Mutations in a minibinder against a histidine phosphatase family protein

The target was a histidine phosphatase family protein, or possibly one domain of it: MHIKLIRHGESEANTGLFNPTRVKDAAIALSSRGIEQALNAGNIIGEHFLQDALIYCSPYQRTRQTLEQLLKITDSPTTSIYEDPRLREIDVGYGDATRQMPLRQLHGWFYYRFDGGESPADCYDRTSSFLESMMRQVERSRKSNILLVCHGMTLRCFVARFLRLTVEEFEDMHNPDNCEIITIGLKDTLEKPVFKRGRWAVEGIRLRSQS

The starting binder was a 66-residue miniprotein: MSSRREIVRKLLRIYAAEMRRKEERGELSEEARRKAIRRFITLEQDMFEIDYSDEEVEALLEEAMR

Structure prediction before any mutation:
Amino acid sequence: MHIKLIRHGESEANTGLFNPTRVKDAAIALSSRGIEQALNAGNIIGEHFLQDALIYCSPYQRTRQTLEQLLKITDSPTTSIYEDPRLREIDVGYGDATRQMPLRQLHGWFYYRFDGGESPADCYDRTSSFLESMMRQVERSRKSNILLVCHGMTLRCFVARFLRLTVEEFEDMHNPDNCEIITIGLKDTLEKPVFKRGRWAVEGIRLRSQS
Amino acid sequence: MSSRREIVRKLLRIYAAEMRRKEERGELSEEARRKAIRRFITLEQDMFEIDYSDEEVEALLEEAMR
């Protein structure tokens, strides 16, 4: 079984002074460069994988567009494609971030739940729920190739949940670049495995402690 | 409403000032202050979904250390 995770391509909102509301964030489209990144990522993943995979996608516009571009490499993509809102990115809410600093420092970066938003721990919990649902569907479908099209925080939460990493190990994971491909699989099938846990490992994640 | 980059820069100014005061009181070495500020920048960019380049992180760090 190989689980490939991809962070969406570059979006139009990557540098704006004035970001739209959270509703507008979910609707922000890929930039021209983001489309090119997603096409290139499709070639790297390969048409054979995309013809047979079980695919889950965050319902955000940028992740939907990333998947659309990935699938262009094949005329016969898999029909096992599902959207799951548990794959959405962390939501920091609309509260005053500077006023929340003292409580963030007291509770810790991983645990503090933003006003009207989430903590990284909340994101971890919903990816844990997603993993359980995913594994039941994997067993029913007999598919061995899985693709998750999601976001940087959510991707790392899934890796940490699957491999049962500590919070310290989670914080050591560098955020993947746009359209960077992360693979969870049997460690003997990976070229540069990290976080080996039993038979499993992950590759394609850069570690902050090793830079 | 502030951009995410502007929010993180505000948070960094507050954090860096706090860390400077600790160093001035002898509670924190310069090396430890540099490490703490770098960690702060990297974790905040993750939280607010900002893609700083390595060069941008170093520039923010050097500015915060002054």

All structures and binding outcomes described here were computed, and none was measured experimentally.

The first variant, Leu11→Phe + Phe48→Met + Glu49→Leu, made the modelled interaction much weaker than that of the starting binder, which remained the parent sequence. On binder helix 1, Phe11 kept leucine's contacts with target Ala97, Thr98 and Met101. On helix 2, Met48 lost phenylalanine's packing against target Val92 and Phe114, while Leu49, in the following loop, exchanged a salt bridge to target Arg62 for contact with Val92. The binder also shifted, and no single mutation could be blamed.

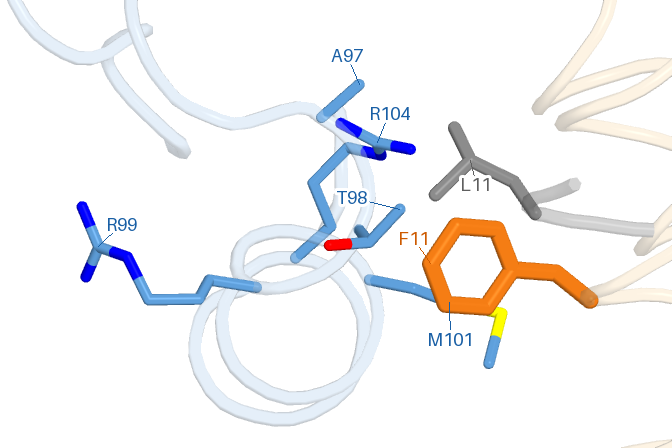
Leu11→Phe beside target Ala97, Thr98 and Met101, with the old side chain gray, the new one orange and target residues blue. Dashes in these pictures mark polar contacts in a single prediction; only those that persist from model to model count as bonds in the text.

Ile7→Leu left the modelled interaction essentially unchanged. This helix 1 residue went from grazing target Ala97 to resting against it, apparently too small a gain to matter, and the mutation was not kept.

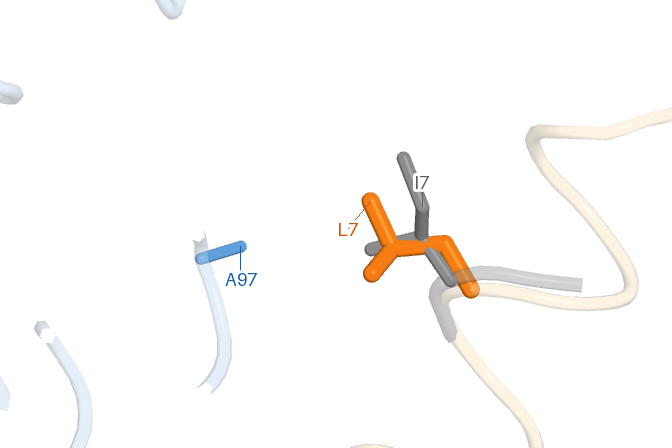
Ile7→Leu beside target Ala97.

With Asp51→Gly, the modelled interaction became far weaker, and the binder could not be placed reliably. Asp51, in the loop after helix 2, had formed a salt bridge with target Arg7. Glycine removed that charge and probably loosened the backbone, either of which could have cost the loop its anchor.

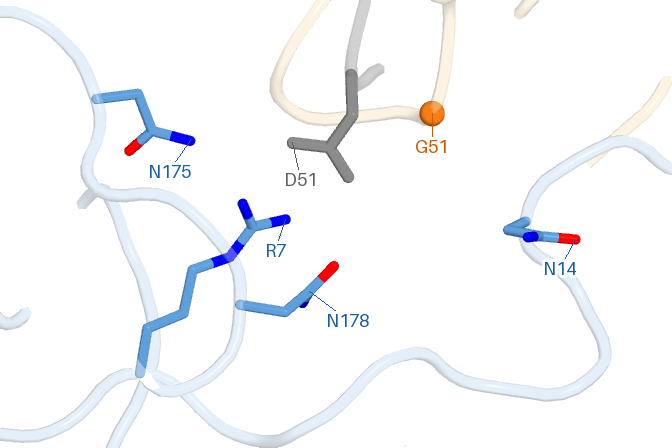
Asp51→Gly, overlaid on the earlier design's pose, near target Arg7 and Asn14.

Glu44→Phe also greatly weakened the modelled interaction. On helix 2, the glutamate had paired with target Arg104, a salt bridge that an uncharged ring could not supply. No dependable pose emerged, so the ring's own contacts were unknown.

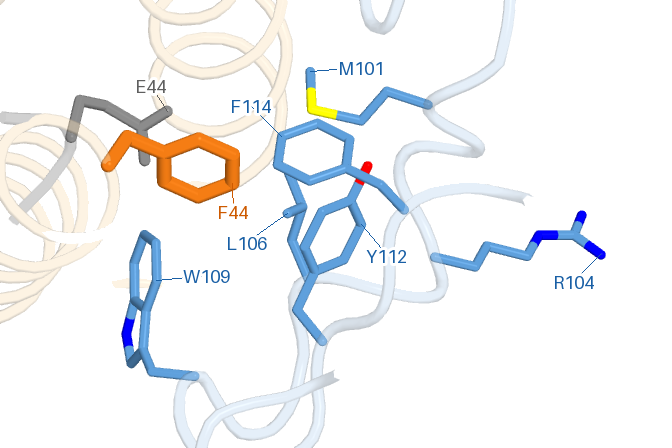
Glu44→Phe near target Arg104 and Trp109.

The modelled interaction was weaker with Glu49→Phe. The ring lay against target Glu89, Ile90 and Val92, but the salt bridge to target Arg62 was gone, and binder Met47 and Phe48 lost contact with Val92. Although Glu49 sat near the acidic target residues Asp25 and Glu89, both hydrophobic replacements suggested that its pairing with Arg62 was worth that repulsion.

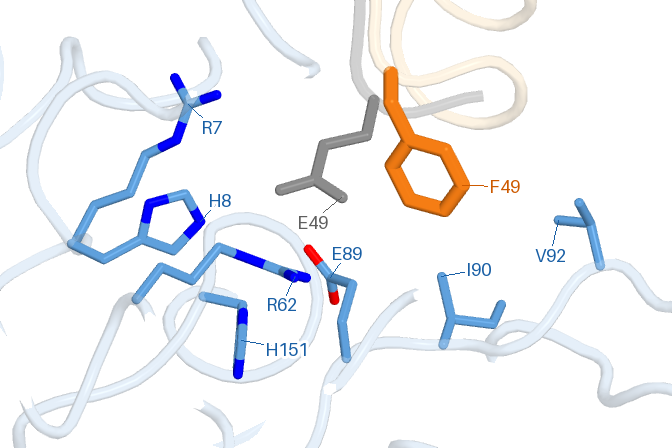
Glu49→Phe among target Arg62, Glu89, Ile90 and Val92.

Ser3→Val made little difference to the modelled interaction. Serine, in the N-terminal loop, had no stable partner, whereas valine reached target Pro20. This peripheral nonpolar contact seemed to add little, and serine was retained.

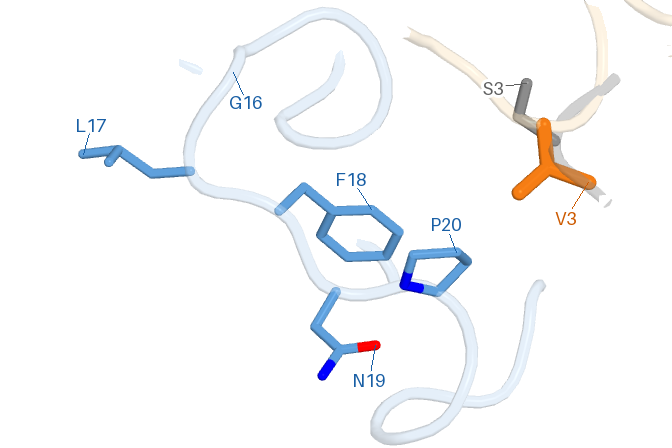
Ser3→Val near target Leu17 and Pro20.

Leu43→Met strengthened the modelled interaction. This helix 2 position still packed against target Trp109 and Glu171 and now also reached Arg208, although its backbone hydrogen bond to Trp109 disappeared. Binder Thr42 gained a backbone hydrogen bond to Arg208, and binder Asp46 gave up target Arg156 while bonding to the backbone of Asn175. The longer, more flexible methionine may have let the helix settle against this edge of the site. The variant became the parent sequence.

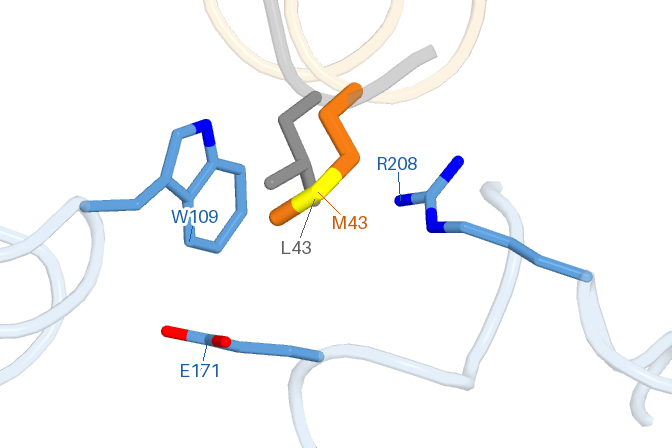
Leu43→Met with target Trp109, Glu171 and Arg208.

After Leu11→Ile, the modelled interaction was about as strong as that of the new parent sequence. Both isomers covered target Ala97, Thr98 and Met101, suggesting that the patch was indifferent to their branching. Leucine stayed.

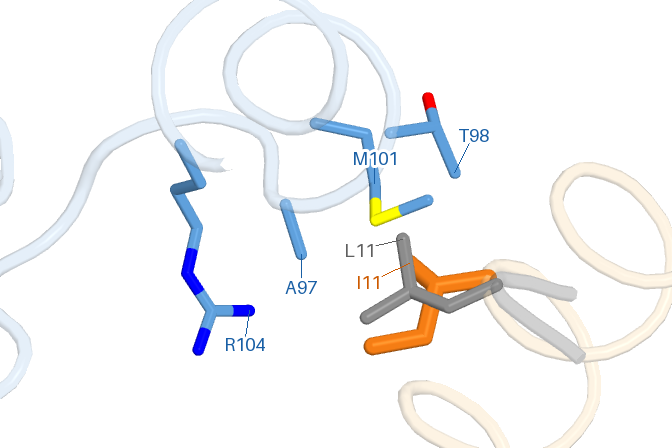
Leu11→Ile against target Ala97, Thr98 and Met101.

Arg4→Val + Glu18→Phe + Glu44→Leu produced a far weaker modelled interaction, with no reliable pose. On helix 1, Arg4 had lacked a consistent partner, while Glu18 had hydrogen-bonded to target Gln105. Glu44 had engaged target Arg104 and, in this parent sequence, hydrogen-bonded to Trp109. Hydrophobic side chains could replace none of these bonds. The loss of Glu44 was a likely contributor, given the earlier phenylalanine result.

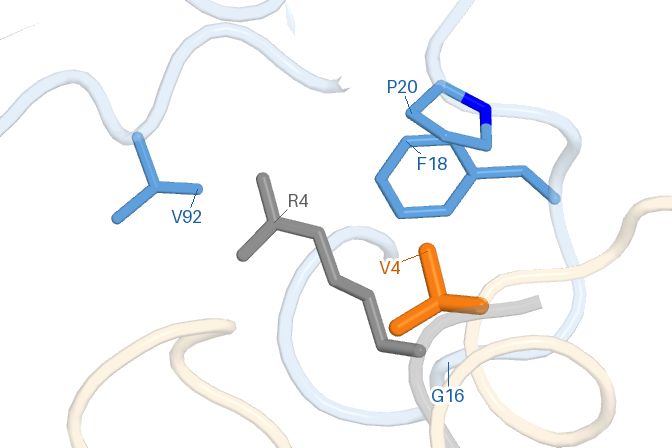
Arg4→Val near target Gly16, Phe18 and Pro20.

The modelled interaction held roughly steady with Gln45→Leu + Met47→Ile + Phe48→Leu, all on helix 2. Position 45 lost a marginal contact with target His174. Met47 had touched target Val92, Phe114, Pro120 and Met153, but isoleucine reached only Phe114, and Leu48 merely brushed Val92. New contacts from binder Ser3 and Arg4 to target Gly16, Leu17 and Pro20 may have offset the thinner packing. None of these mutations was kept.

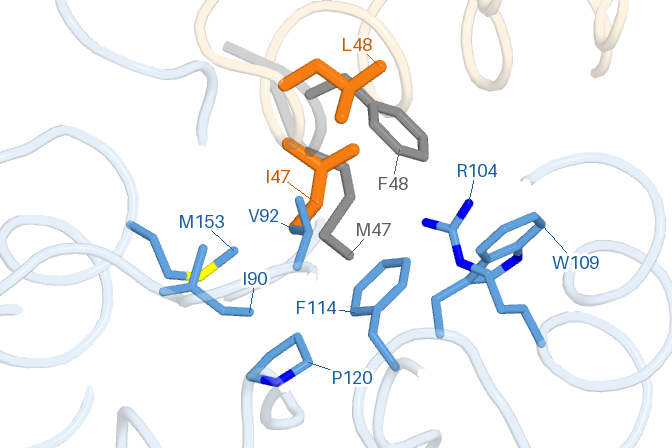
Met47→Ile + Phe48→Leu near target Val92, Phe114 and Pro120.

Arg4→Lys had no appreciable effect on the modelled interaction. Neither basic side chain made lasting contact with the target, and arginine was retained.

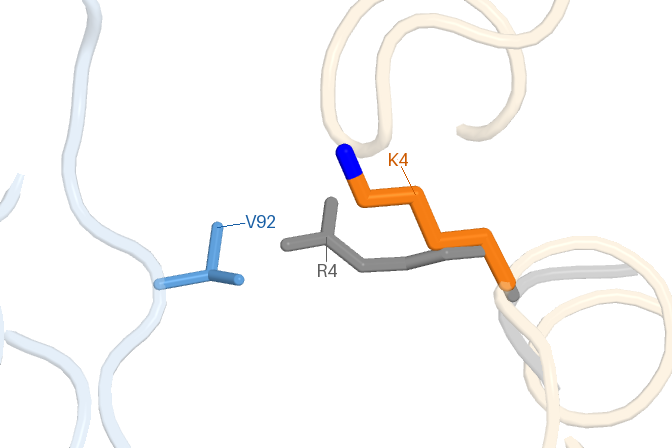
Arg4→Lys, shown with target Val92.

Leu11→Phe + Ile14→Leu + Met47→Phe weakened the modelled interaction. Phe47 added target Ile90 and Trp109 to methionine's contacts. On helix 1, Phe11 extended to target Gln100 and Phe114, and Leu14 moved onto Ala97 and Met101, but binder positions 10, 11 and 14 all lost target Thr98. Disturbed helix 1 packing may have outweighed the added contacts, although the mutations were not separated.

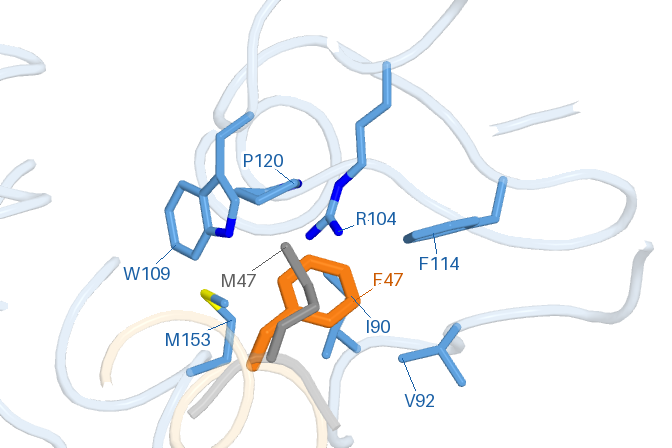
Met47→Phe among target Ile90, Val92, Trp109 and Phe114.

A much weaker modelled interaction followed Ile7→Val + Glu44→Asp + Met47→Phe. Val7, like isoleucine, only skimmed target Ala97, and Phe47 again made broad hydrophobic contact, while binder Phe48 lost target Phe114. Asp44 kept the salt bridge to target Arg104 but touched Trp109 without hydrogen-bonding to it. If this mutation was responsible, glutamate's length mattered as well as its charge.

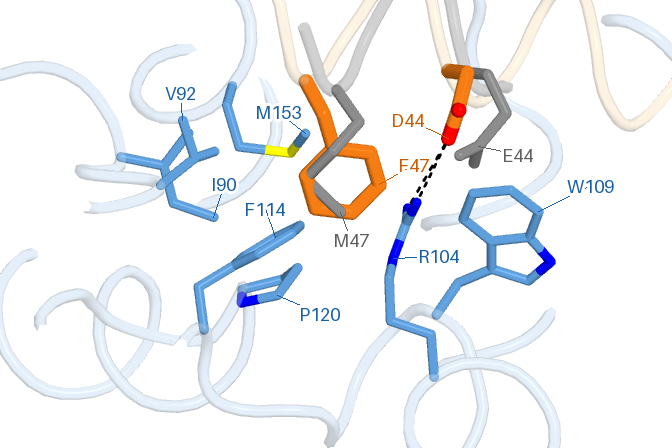
Met47→Phe + Glu44→Asp near target Arg104, Trp109 and Phe114.

Glu44→Tyr made the modelled interaction far weaker. Tyrosine lay against target Arg104 and Trp109 but formed neither of glutamate's polar bonds. Binder Lys10 and Ile14 also lost target Thr98, and binder Tyr15 lost Met101. Nonpolar contact thus appeared a poor substitute for a well-placed carboxylate.

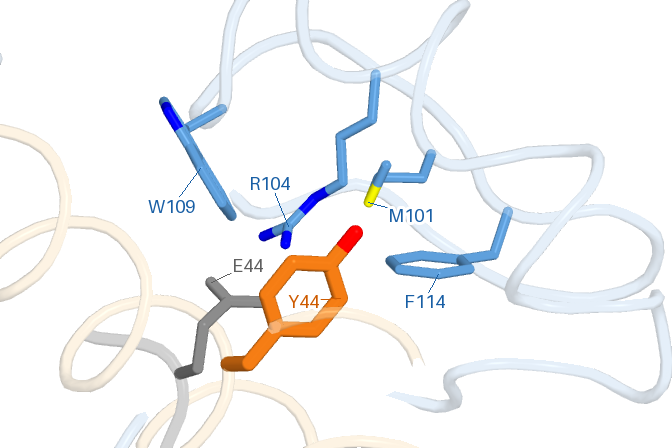
Glu44→Tyr beside target Met101, Arg104 and Trp109.

With Glu18→Gln + Gln45→Lys + Met47→Phe, the modelled interaction grew stronger, and this variant became the parent sequence. Gln18 preserved the hydrogen bond to target Gln105 without a charge, and Lys45 found no regular partner. Phe47 packed against target Ile90, Val92, Trp109, Phe114 and Pro120, and binder Arg39 gained a salt bridge to target Asp172. Glu44 lost its hydrogen bond to Trp109, so that bond appeared dispensable. Fuller packing by the ring was a plausible benefit, but Phe47 had also occurred in two variants predicted to be weaker and was never tested alone.

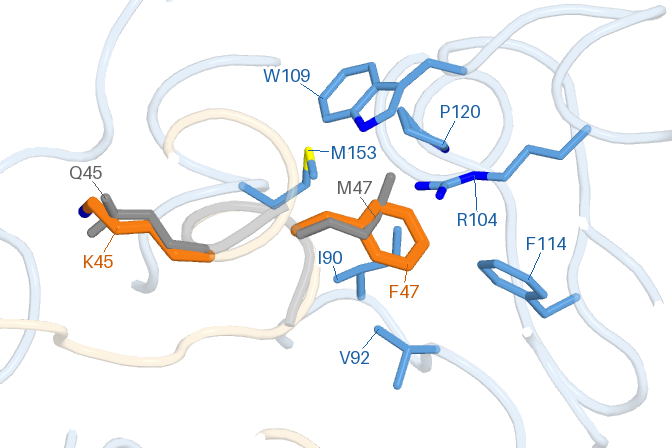
Met47→Phe + Gln45→Lys near target Ile90, Val92, Trp109 and Phe114.

Asp46→Leu sharply weakened the modelled interaction and was discarded. On helix 2, aspartate had formed a salt bridge with target Arg208 and a hydrogen bond to the backbone of Asn175. Leucine touched target Met153 and Asn175 but could make neither bond, probably leaving those polar groups poorly satisfied.

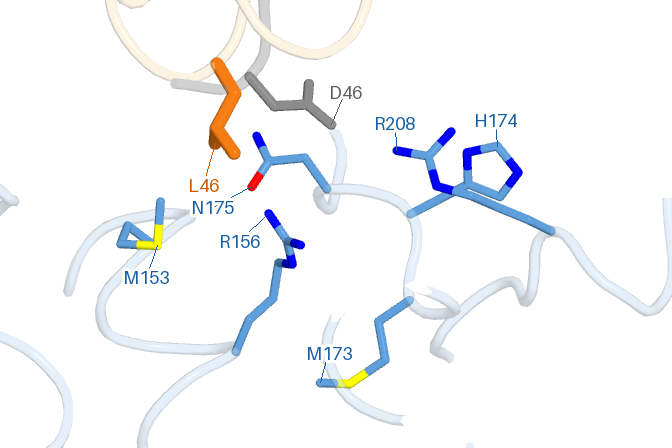
Asp46→Leu among target Met153, Asn175 and Arg208.

The best design carried Glu18→Gln + Leu43→Met + Gln45→Lys + Met47→Phe, and its modelled interaction was stronger than that of the starting binder, with a confidently predicted interface: MSSRREIVRKLLRIYAAQMRRKEERGELSEEARRKAIRRFITMEKDFFEIDYSDEEVEALLEEAMR

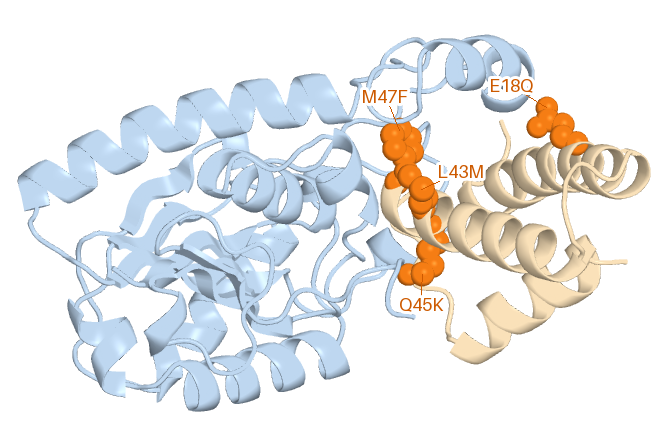
The final complex, with the target pale blue, the binder pale orange and side chains that differ from the start as orange spheres.

Overall, the predictions favored a hydrophobic center flanked by acidic side chains facing the target's arginines: binder Glu44 with Arg104, Asp46 with Arg208, Glu49 with Arg62 and Asp51 with Arg7. Every variant that replaced one of these acids had a weaker modelled interaction, including the combination in which Glu44 was only shortened to aspartate.

At the center, the predictions favored methionine at binder position 43, against target Trp109 and Arg208, and hydrophobic residues at 47 and 48 over target Val92 and Phe114. The best design had phenylalanine at both, although smaller aliphatic residues were tolerated in one combination. On helix 1, leucine or isoleucine at 11 suited target Ala97 and Met101, and glutamate or glutamine at 18 could hydrogen-bond to Gln105. Single mutations at 3, 4 and 7 changed little. The predictions argued against phenylalanine at 11, though only in combinations, and most clearly against trading a paired carboxylate for extra hydrophobic contact.